Biochemist: The target is sulfur reduction protein DsrE from Actinomycetota, possibly just one domain of it: MKFLYLATSGTSDATKASIPFHFAVNGSVEVGHVTEIVLAGDAAEVILGDNATTMEGLGIPPMRELIEKVKEHSVAVFV

The starting nanobody, numbered sequentially along the chain, is: QVQLVESGGGSAQPGGSLRLSCAVSGSLDNLEYIGWFRQAPGKQRELVARIRASDGTLNYADSVKGRFTISRDNGWNTVYLQSNSLKPEDSAVYYCNVFLDDKDTGNYYAYWGQGTQVTVSS

Structure prediction before any mutation:
Amino acid sequence: MKFLYLATSGTSDATKASIPFHFAVNGSVEVGHVTEIVLAGDAAEVILGDNATTMEGLGIPPMRELIEKVKEHSVAVFV
Amino acid sequence: QVQLVESGGGSAQPGGSLRLSCAVSGSLDNLEYIGWFRQAPGKQRELVARIRASDGTLNYADSVKGRFTISRDNGWNTVYLQSNSLKPEDSAVYYCNVFLDDKDTGNYYAYWGQGTQVTVSS
Repeated sequence: MKFLYLATSGTSDATKASIPFHFAVNGSVEVGHVTEIVLAGDAAEVILGDNATTMEGLGIPPMRELIEKVKEHSVAVFV
Repeated sequence: QVQLVESGGGSAQPGGSLRLSCAVSGSLDNLEYIGWFRQAPGKQRELVARIRASDGTLNYADSVKGRFTISRDNGWNTVYLQSNSLKPEDSAVYYCNVFLDDKDTGNYYAYWGQGTQVTVSS
């Protein structure tokens, strides 16, 4: 089964920006689904420069850890 | 676009060997990883072995260390998985995978082959 996560929040809300990444790599990937993330609107900021390295949402792993899992599991991320 | 075609799967006895091949075509600009994943029914797709393109570093799942060897030709046109000392637990669909990290756009691209079945009799 293939899941597509839509991310719409950018750097101004670290918690909302992190949620699609968290569900993708700690939810869908863990149960064996082929998973992709699409960045729309402000979310396109997340993967630019060093923005992801400093993002940490409330109650969610830091974005740098989520991105590490994205790469570990070969999850596509695109605008 | 990248196209991946696996071959070499099939049936084996416990203790046997299979050599999987992945023919790679298309643009490999921004290649970060190339390698093999596998998925058994009811289990998550798991990394088996991969090569980091930047420095050639090899990474293996603990369950296959010492038994499986990943290699490539002089270019990136063919990637191999030599699978020795096969166990029934190795039965799965094996997928060739390419991961591209486009640092200019920030996009990650993942390409998968259609998979080749490996079946080790119990």

Structural biologist: Every structure and outcome here comes from computation, with no laboratory measurement behind it.

Biochemist: Is replacing the binder's Thr105 with Leu and Tyr108 with Phe, both in CDR3, neutral for binding?

Structural biologist: No, it's predicted to be beneficial, and this mutant becomes the baseline. Phe108 keeps tyrosine's backbone hydrogen bond to target Val77 and its contacts with Ile67, Val70 and Lys71, while trading target Ala76 for Ile47. That greasy patch may prefer a ring without a hydroxyl. Leu105 only grazes the target, but the two effects can't be separated.

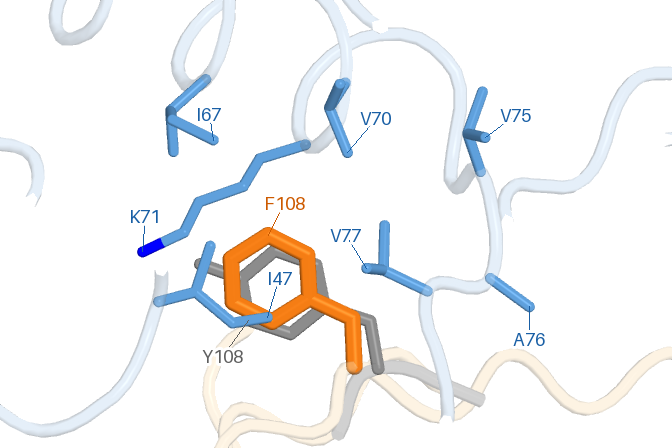
Binder Tyr108 to Phe near target Ile47, Ile67, Val70 and Val77, with the old side chain gray, the new orange and target residues blue. Throughout, dashed lines are the polar contacts of just the one model drawn; the text goes by what most predictions agree on, which may be fewer bonds.

Biochemist: Would Lys103 to Arg and Asp104 to Gly, also in CDR3, tighten or loosen the grip?

Structural biologist: Neither, by prediction, so the baseline stays. Arginine preserves the positive charge, the salt bridge to target Asp50 and the backbone hydrogen bond to target Gly49. Binder position 104 hardly reaches the target either way.

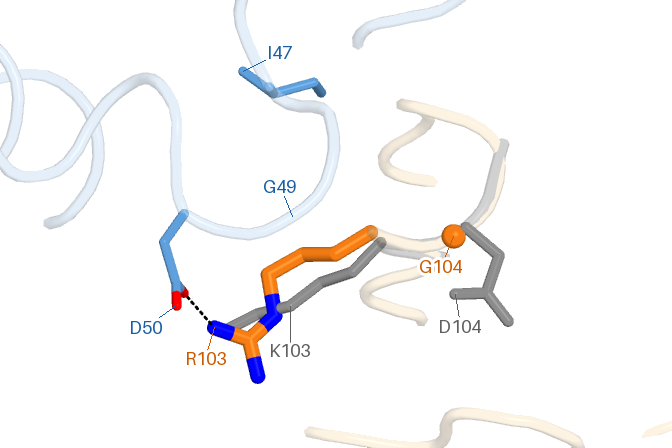
Lys103 to Arg and Asp104 to Gly, near target Ile47, Gly49 and Asp50.

Biochemist: Do Glu32 to Asp and Tyr33 to Lys in CDR1, with Phe99 to Met and Asp104 to Tyr in CDR3, improve binding?

Structural biologist: No, predicted binding is far worse, and no reliable complex emerges. In the baseline, binder Glu32, Tyr33 and Phe99 all lie against target Lys71, with Glu32 forming a salt bridge. Disturbing them together may dismantle that cluster.

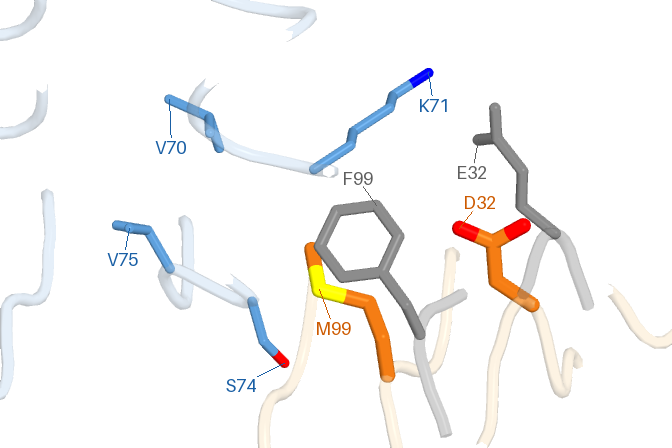
Phe99 to Met and Glu32 to Asp, near target Val70, Lys71 and Ser74.

Biochemist: Are Phe99 to Leu and Asn107 to Ser, both in CDR3, neutral?

Structural biologist: No, they're predicted to be detrimental. Leu99 still meets target Lys71 and Ser74, though with a smaller side chain. Ser107 lacks asparagine's contact with target Phe78 and its hydrogen bond to the Val79 backbone. Binder Arg50 and Lys103 also lose hydrogen bonds, so the cause is uncertain.

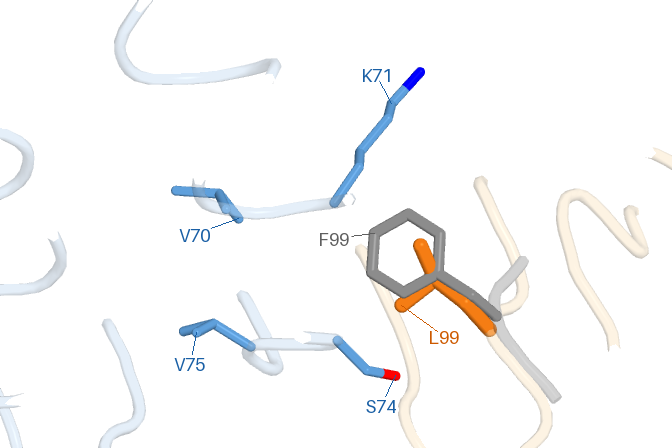
Phe99 to Leu, near target Val70, Lys71, Ser74 and Val75.

Biochemist: Would Glu32 to Gly, Val98 to Thr, Asn107 to Glu and Phe108 to Tyr tighten or loosen the grip?

Structural biologist: Loosen it greatly, the prediction says, leaving the binder's placement uncertain. Gly32 cannot form the salt bridge to target Lys71, and Glu107 would bring a charge beside target Phe78. Binder Val98 had little contact, and Tyr108 was accommodated in the starting design, so those seem less likely to explain it.

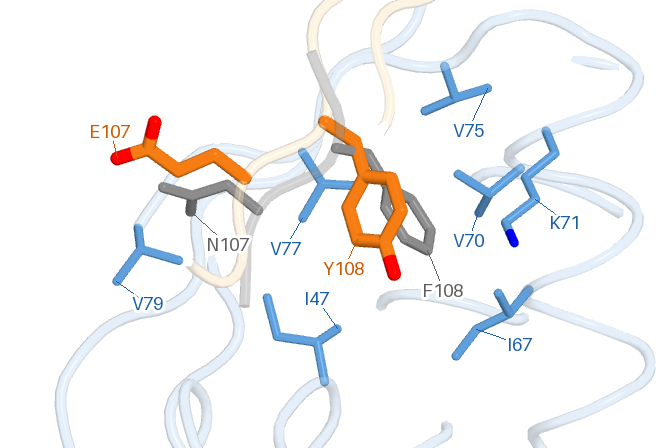
Phe108 to Tyr and Asn107 to Glu, near target Ile47, Val77 and Val79.

Biochemist: Does binding improve with Glu32 to Asp, Phe99 to Tyr, Asn107 to Pro and Phe108 to Tyr?

Structural biologist: No, it's predicted to be worse. Asp32 keeps the salt bridge, Tyr108 keeps the ring's contacts, and Tyr99 adds a hydrogen bond to the backbone of target Val75. However, Pro107 loses the bond to target Val79, binder Tyr33 leaves target Lys71, and binder Lys103 loses its bond to Gly49. A new hydrogen bond doesn't guarantee a net gain.

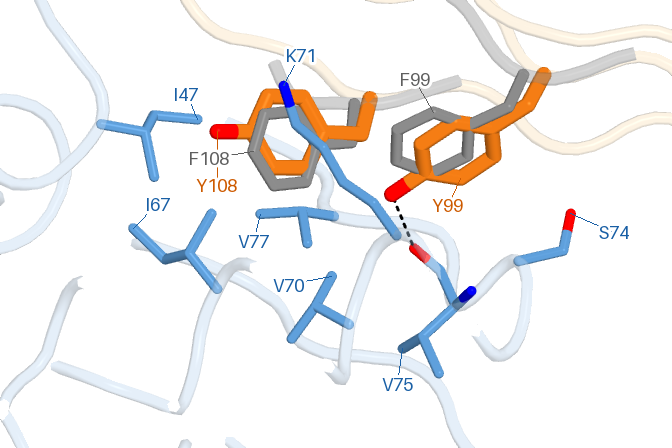
Phe108 to Tyr and Phe99 to Tyr, near target Lys71, Val75 and Val77.

Biochemist: Is Arg50 to Ser in CDR2, with Asn97 to Lys, Phe99 to Leu and Asp104 to Ser in CDR3, neutral?

Structural biologist: No, it's predicted to be severely detrimental, with no dependable binding arrangement. Binder Arg50 had hydrogen-bonded to the backbone of target Lys71, and binder Asn97 to target Ser74. Serine is probably too short for the first job, and lysine too long for the second.

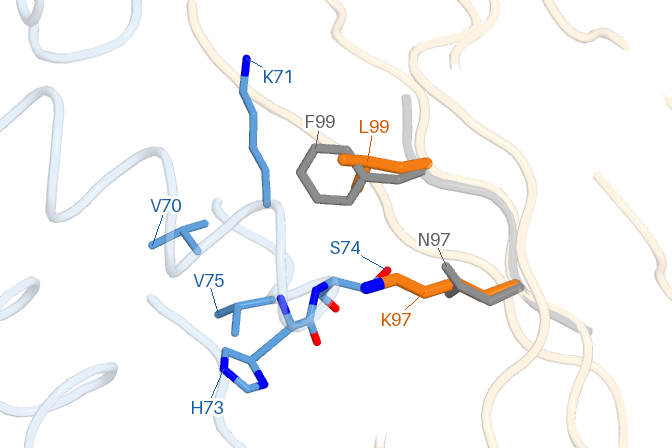
Phe99 to Leu and Asn97 to Lys, overlaid on the baseline pose near target Lys71, His73 and Ser74.

Biochemist: Would Tyr33 to Arg in CDR1 and Tyr109 to Lys in CDR3 tighten or loosen the grip?

Structural biologist: Tighten it, by prediction, making this the baseline. Arg33 still lies against target Lys71 and adds salt bridges to Glu68 and Glu72 on the same helix. Binder Arg50 now pairs with Glu72, Arg52 pairs with Glu68, and Asn59 hydrogen-bonds to Glu72, although Asn107 loses its hold. Position 109 makes no consistent contact before or after, so I infer that matching the acidic helix matters most.

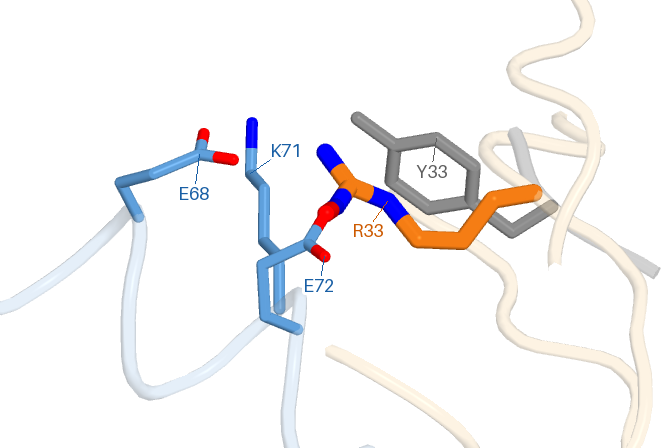
Tyr33 to Arg, near target Glu68, Lys71 and Glu72.

Biochemist: Do Glu32 to Asp and Asn107 to Ser make it bind better?

Structural biologist: No, predicted binding stays about the same, and the baseline stands. The shorter Asp32 only brushes target Lys71, and binder Arg33 loses its bridge to target Glu72, but binder Arg50 gains backbone hydrogen bonds to both, perhaps compensating. Asn107 had little contact left to lose.

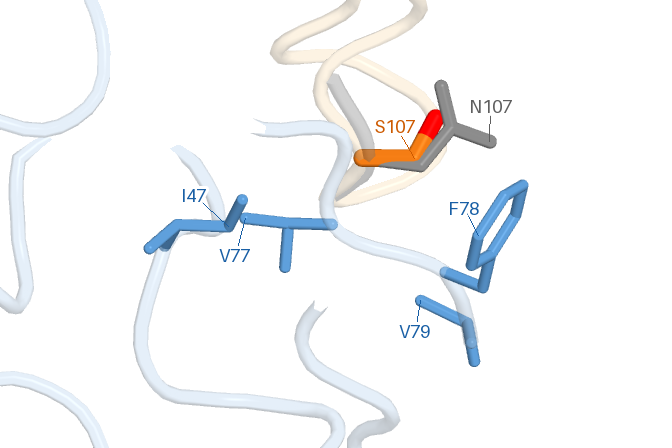
Asn107 to Ser, near target Ile47, Val77, Phe78 and Val79.

Biochemist: Are Phe99 to Thr and Gly106 to Ile, both in CDR3, neutral?

Structural biologist: No, they're predicted to be strongly detrimental, and the complex can't be modelled with confidence. Threonine removes the ring lying against target Lys71 and Ser74. Gly106 sits lightly against target Leu39, Ile47, Leu48 and Val79, where isoleucine might crowd the surface or distort the loop.

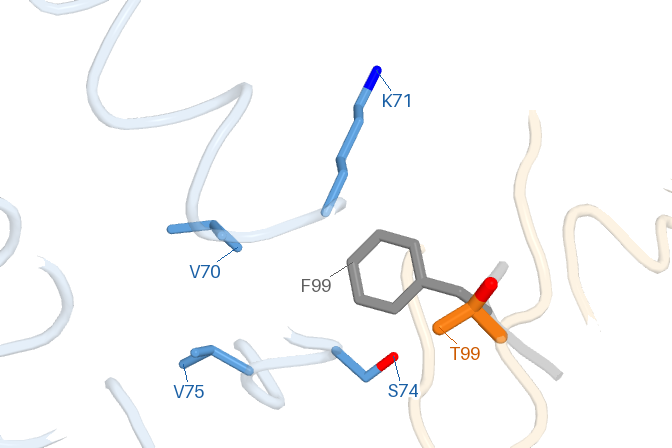
Phe99 to Thr, near target Val70, Lys71, Ser74 and Val75.

Biochemist: Would Glu32 to Asp with Phe99 to Met tighten or loosen the grip?

Structural biologist: The prediction is that it loosens. Both residues keep their target partners, and binder Asp101 even gains contact with target Lys71, so the contacts don't explain it. Since Asp32 was tolerated alongside Ser107, I suspect flexible methionine fits less well than a rigid ring.

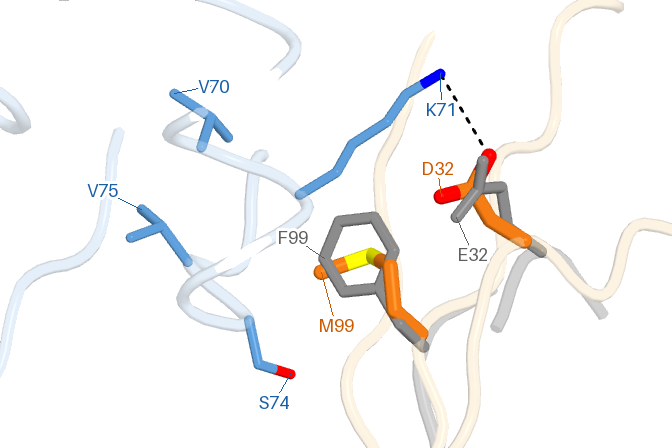
Phe99 to Met and Glu32 to Asp, near target Lys71, Ser74 and Val75.

Biochemist: Does Arg52 to Glu in CDR2, with Phe108 to Lys, improve binding?

Structural biologist: No, predicted binding falls sharply, with no trustworthy structure. Glu52 would turn the salt bridge with target Glu68 into a repulsion, while Lys108 would put a charge into the hydrophobic patch. Either could be enough.

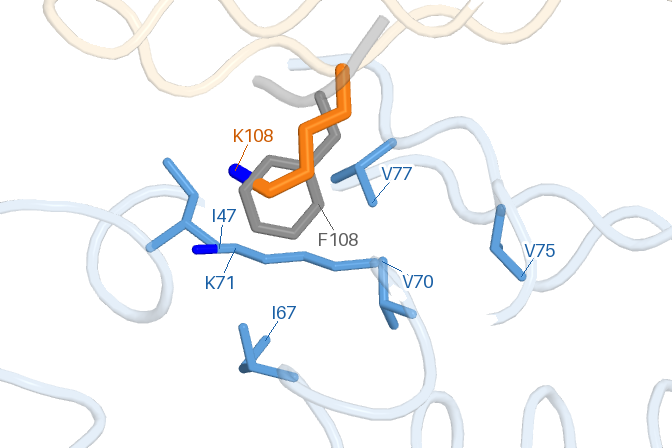
Phe108 to Lys, near target Ile47, Ile67, Val70 and Val77.

Biochemist: Is the combination of Asn59 to Tyr in CDR2, Phe99 to Trp, Asp101 to Glu and Phe108 to Leu neutral?

Structural biologist: No, it's predicted to be very detrimental, and the docking becomes uncertain. The replacements alter a hydrogen bond to target Glu72, the Asp101 salt bridge to target Lys71 and both CDR3 phenylalanines. Tryptophan may be too large and leucine too small, but I can't apportion the loss.

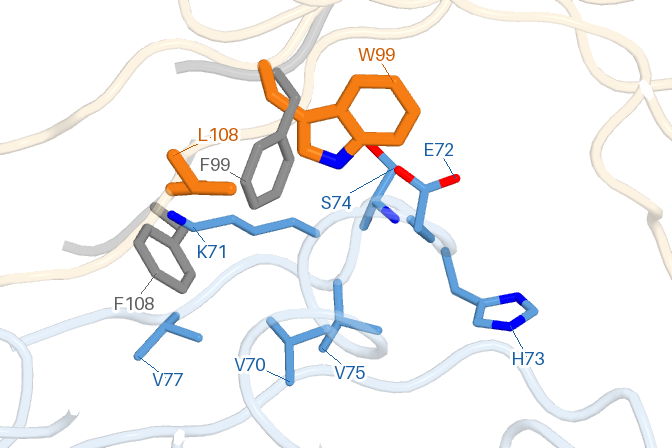
Phe108 to Leu and Phe99 to Trp, overlaid on the baseline pose near target Lys71, Ser74 and Val77.

Biochemist: Would Arg33 to Asp and Gly106 to Val tighten or loosen the grip?

Structural biologist: Loosen it drastically, by prediction, with no convincing placement. Asp33 would face target Glu68 and Glu72 with the same charge as theirs, where arginine had bridged both. Val106 adds a branched side chain where glycine's small size or flexibility may be needed.

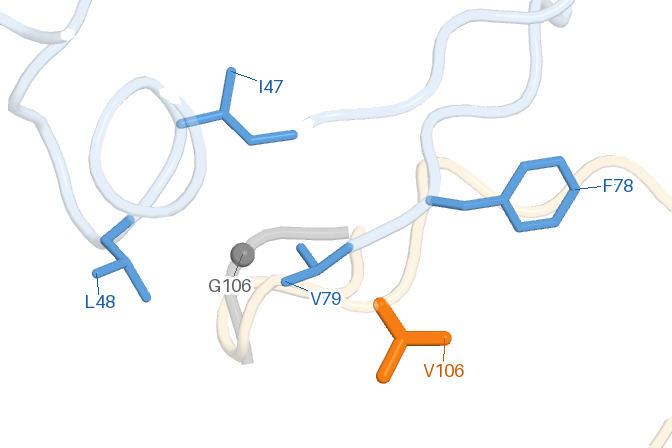
Gly106 to Val, overlaid on the baseline pose near target Ile47, Leu48 and Val79.

Biochemist: Do Arg33 to Ser and Lys103 to Phe improve binding?

Structural biologist: No, it's predicted to be much worse. Neither new residue holds a consistent contact, so the bridges to target Glu68, Glu72 and Asp50 from these positions disappear. Binder Glu32, Arg50 and Asn59 also lose their links to the helix, suggesting that the charged network is interdependent. Binder Asn107 regains its bond to target Val79, apparently to little benefit.

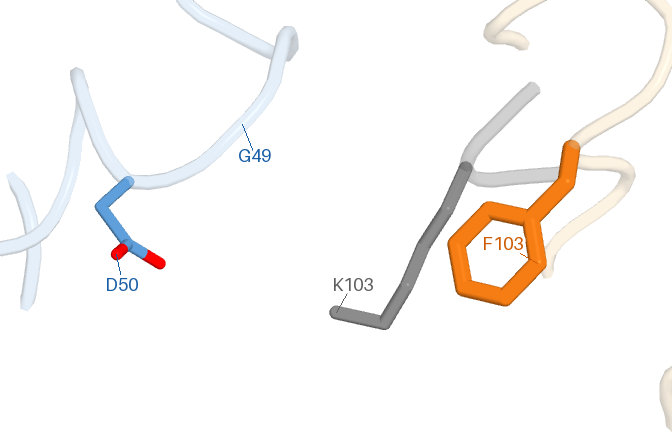
Lys103 to Phe, near target Gly49 and Asp50.

Biochemist: Are Glu32 to Lys, Asp101 to Asn, Gly106 to Tyr and Phe108 to Lys neutral together?

Structural biologist: No, the predicted loss is large, and no credible complex forms. Both acids that paired with target Lys71 are gone, one replaced by a like charge. Position 106 also gains bulk, and position 108 swaps its hydrophobic ring for a charge, so there are several plausible causes.

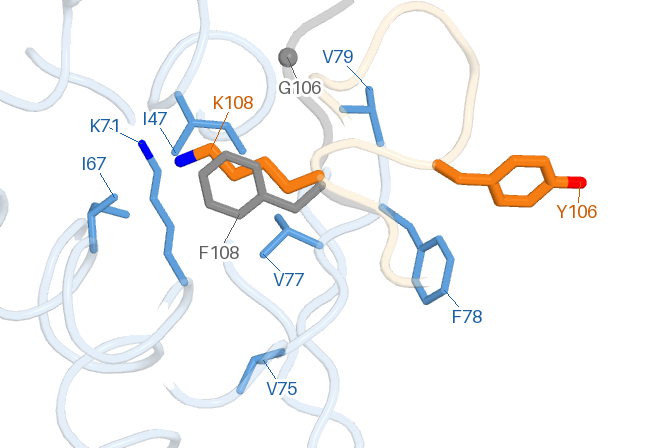
Phe108 to Lys and Gly106 to Tyr, overlaid on the baseline pose near target Ile47, Val77 and Val79.

Biochemist: Would Asn30 to Gly in CDR1, Glu32 to Asp, Asn59 to Leu and Asn107 to Ser tighten or loosen the grip?

Structural biologist: Tighten it, the prediction says, and this becomes the baseline. The contacts don't show why. Asp32 keeps the bridge to target Lys71, Gly30 and Ser107 make little or no contact, Leu59 gives up the hydrogen bond to target Glu72, and binder Lys103 lets go of target Gly49 and Asp50. Asp32 with Ser107 was neutral earlier, which points toward Gly30, Leu59 or the combination.

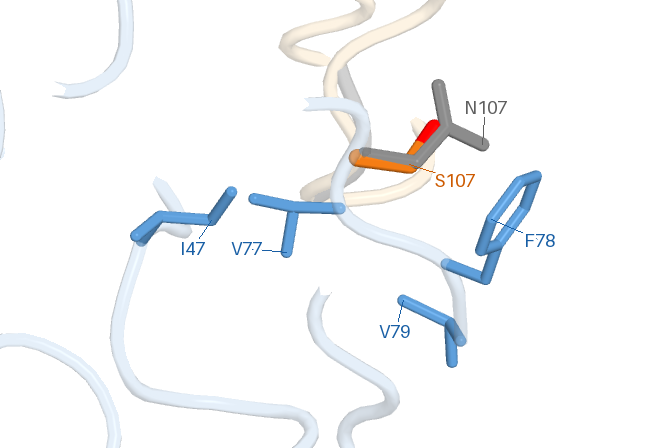
Asn107 to Ser, near target Ile47, Val77, Phe78 and Val79.

Biochemist: Do Lys103 to Gly and Phe108 to Leu make it bind better?

Structural biologist: No, predicted binding is far worse. Leu108 retains target Ile47 and Val77, including the backbone hydrogen bond, but no longer reaches Ile67, Val70 or Lys71. Binder Lys103 was only skimming the target by now, so the missing ring is the likelier cause, though glycine could also slacken the loop.

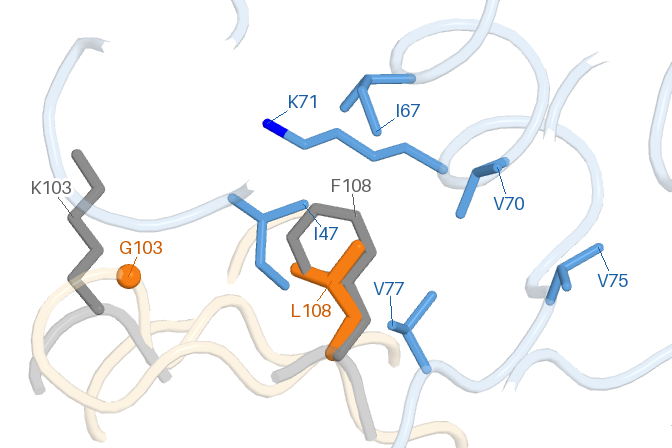
Phe108 to Leu and Lys103 to Gly, near target Ile47, Ile67, Val70 and Val77.

Biochemist: Are Asn97 to Ser, Phe99 to Val, Leu105 to Phe and Gly106 to Phe neutral?

Structural biologist: No, they're predicted to be heavily detrimental, leaving the binding mode unresolved. Ser97 may fall short of target Ser74, which asparagine hydrogen-bonded, and Val99 removes the ring against target Lys71, Ser74 and Val75. The new phenylalanines may crowd a turn that only brushed target Leu48 and Val79.

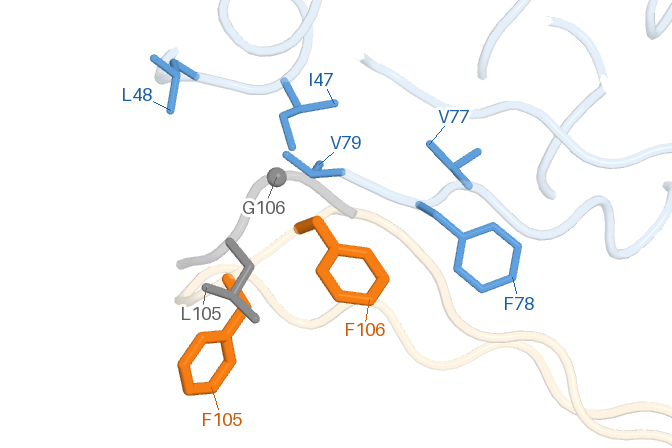
Gly106 to Phe and Leu105 to Phe, near target Ile47, Leu48 and Val79.

Biochemist: Which design comes out best overall?

Structural biologist: The baseline carrying Gly30, Asp32, Arg33, Leu59, Leu105, Ser107, Phe108 and Lys109. It is predicted to bind far better than the start, with moderate confidence in the interface.

Its sequence is: QVQLVESGGGSAQPGGSLRLSCAVSGSLDGLDRIGWFRQAPGKQRELVARIRASDGTLLYADSVKGRFTISRDNGWNTVYLQSNSLKPEDSAVYYCNVFLDDKDLGSFKAYWGQGTQVTVSS

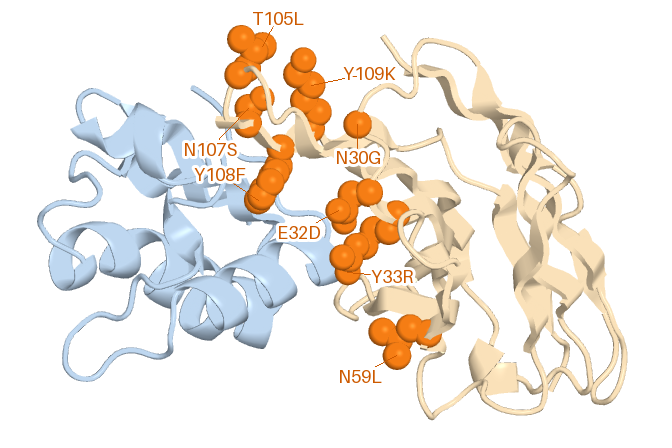
The final complex, with the target pale blue, the binder pale orange and side chains that differ from the start as orange spheres.

Biochemist: So what does this target want from a binder?

Structural biologist: The predictions favor phenylalanine at binder position 108, filling the patch of target Ile47, Ile67, Val70 and Val77 while pairing backbones with Val77, and another at 99, against target Lys71, Ser74 and Val75. They favor matched charges along the helix: acids at binder 32 and 101 for target Lys71, and arginines at 33, 50 and 52 for target Glu68 and Glu72. Binder Asn97 hydrogen-bonds to target Ser74, which framework Phe37 and Trp112 also contact.

They disfavor reversing those charges, shrinking or charging position 108, replacing Phe99 and adding bulk at Gly106, while positions 104 and 107 look more forgiving. Every mutant combines replacements, so these individual preferences remain inferences.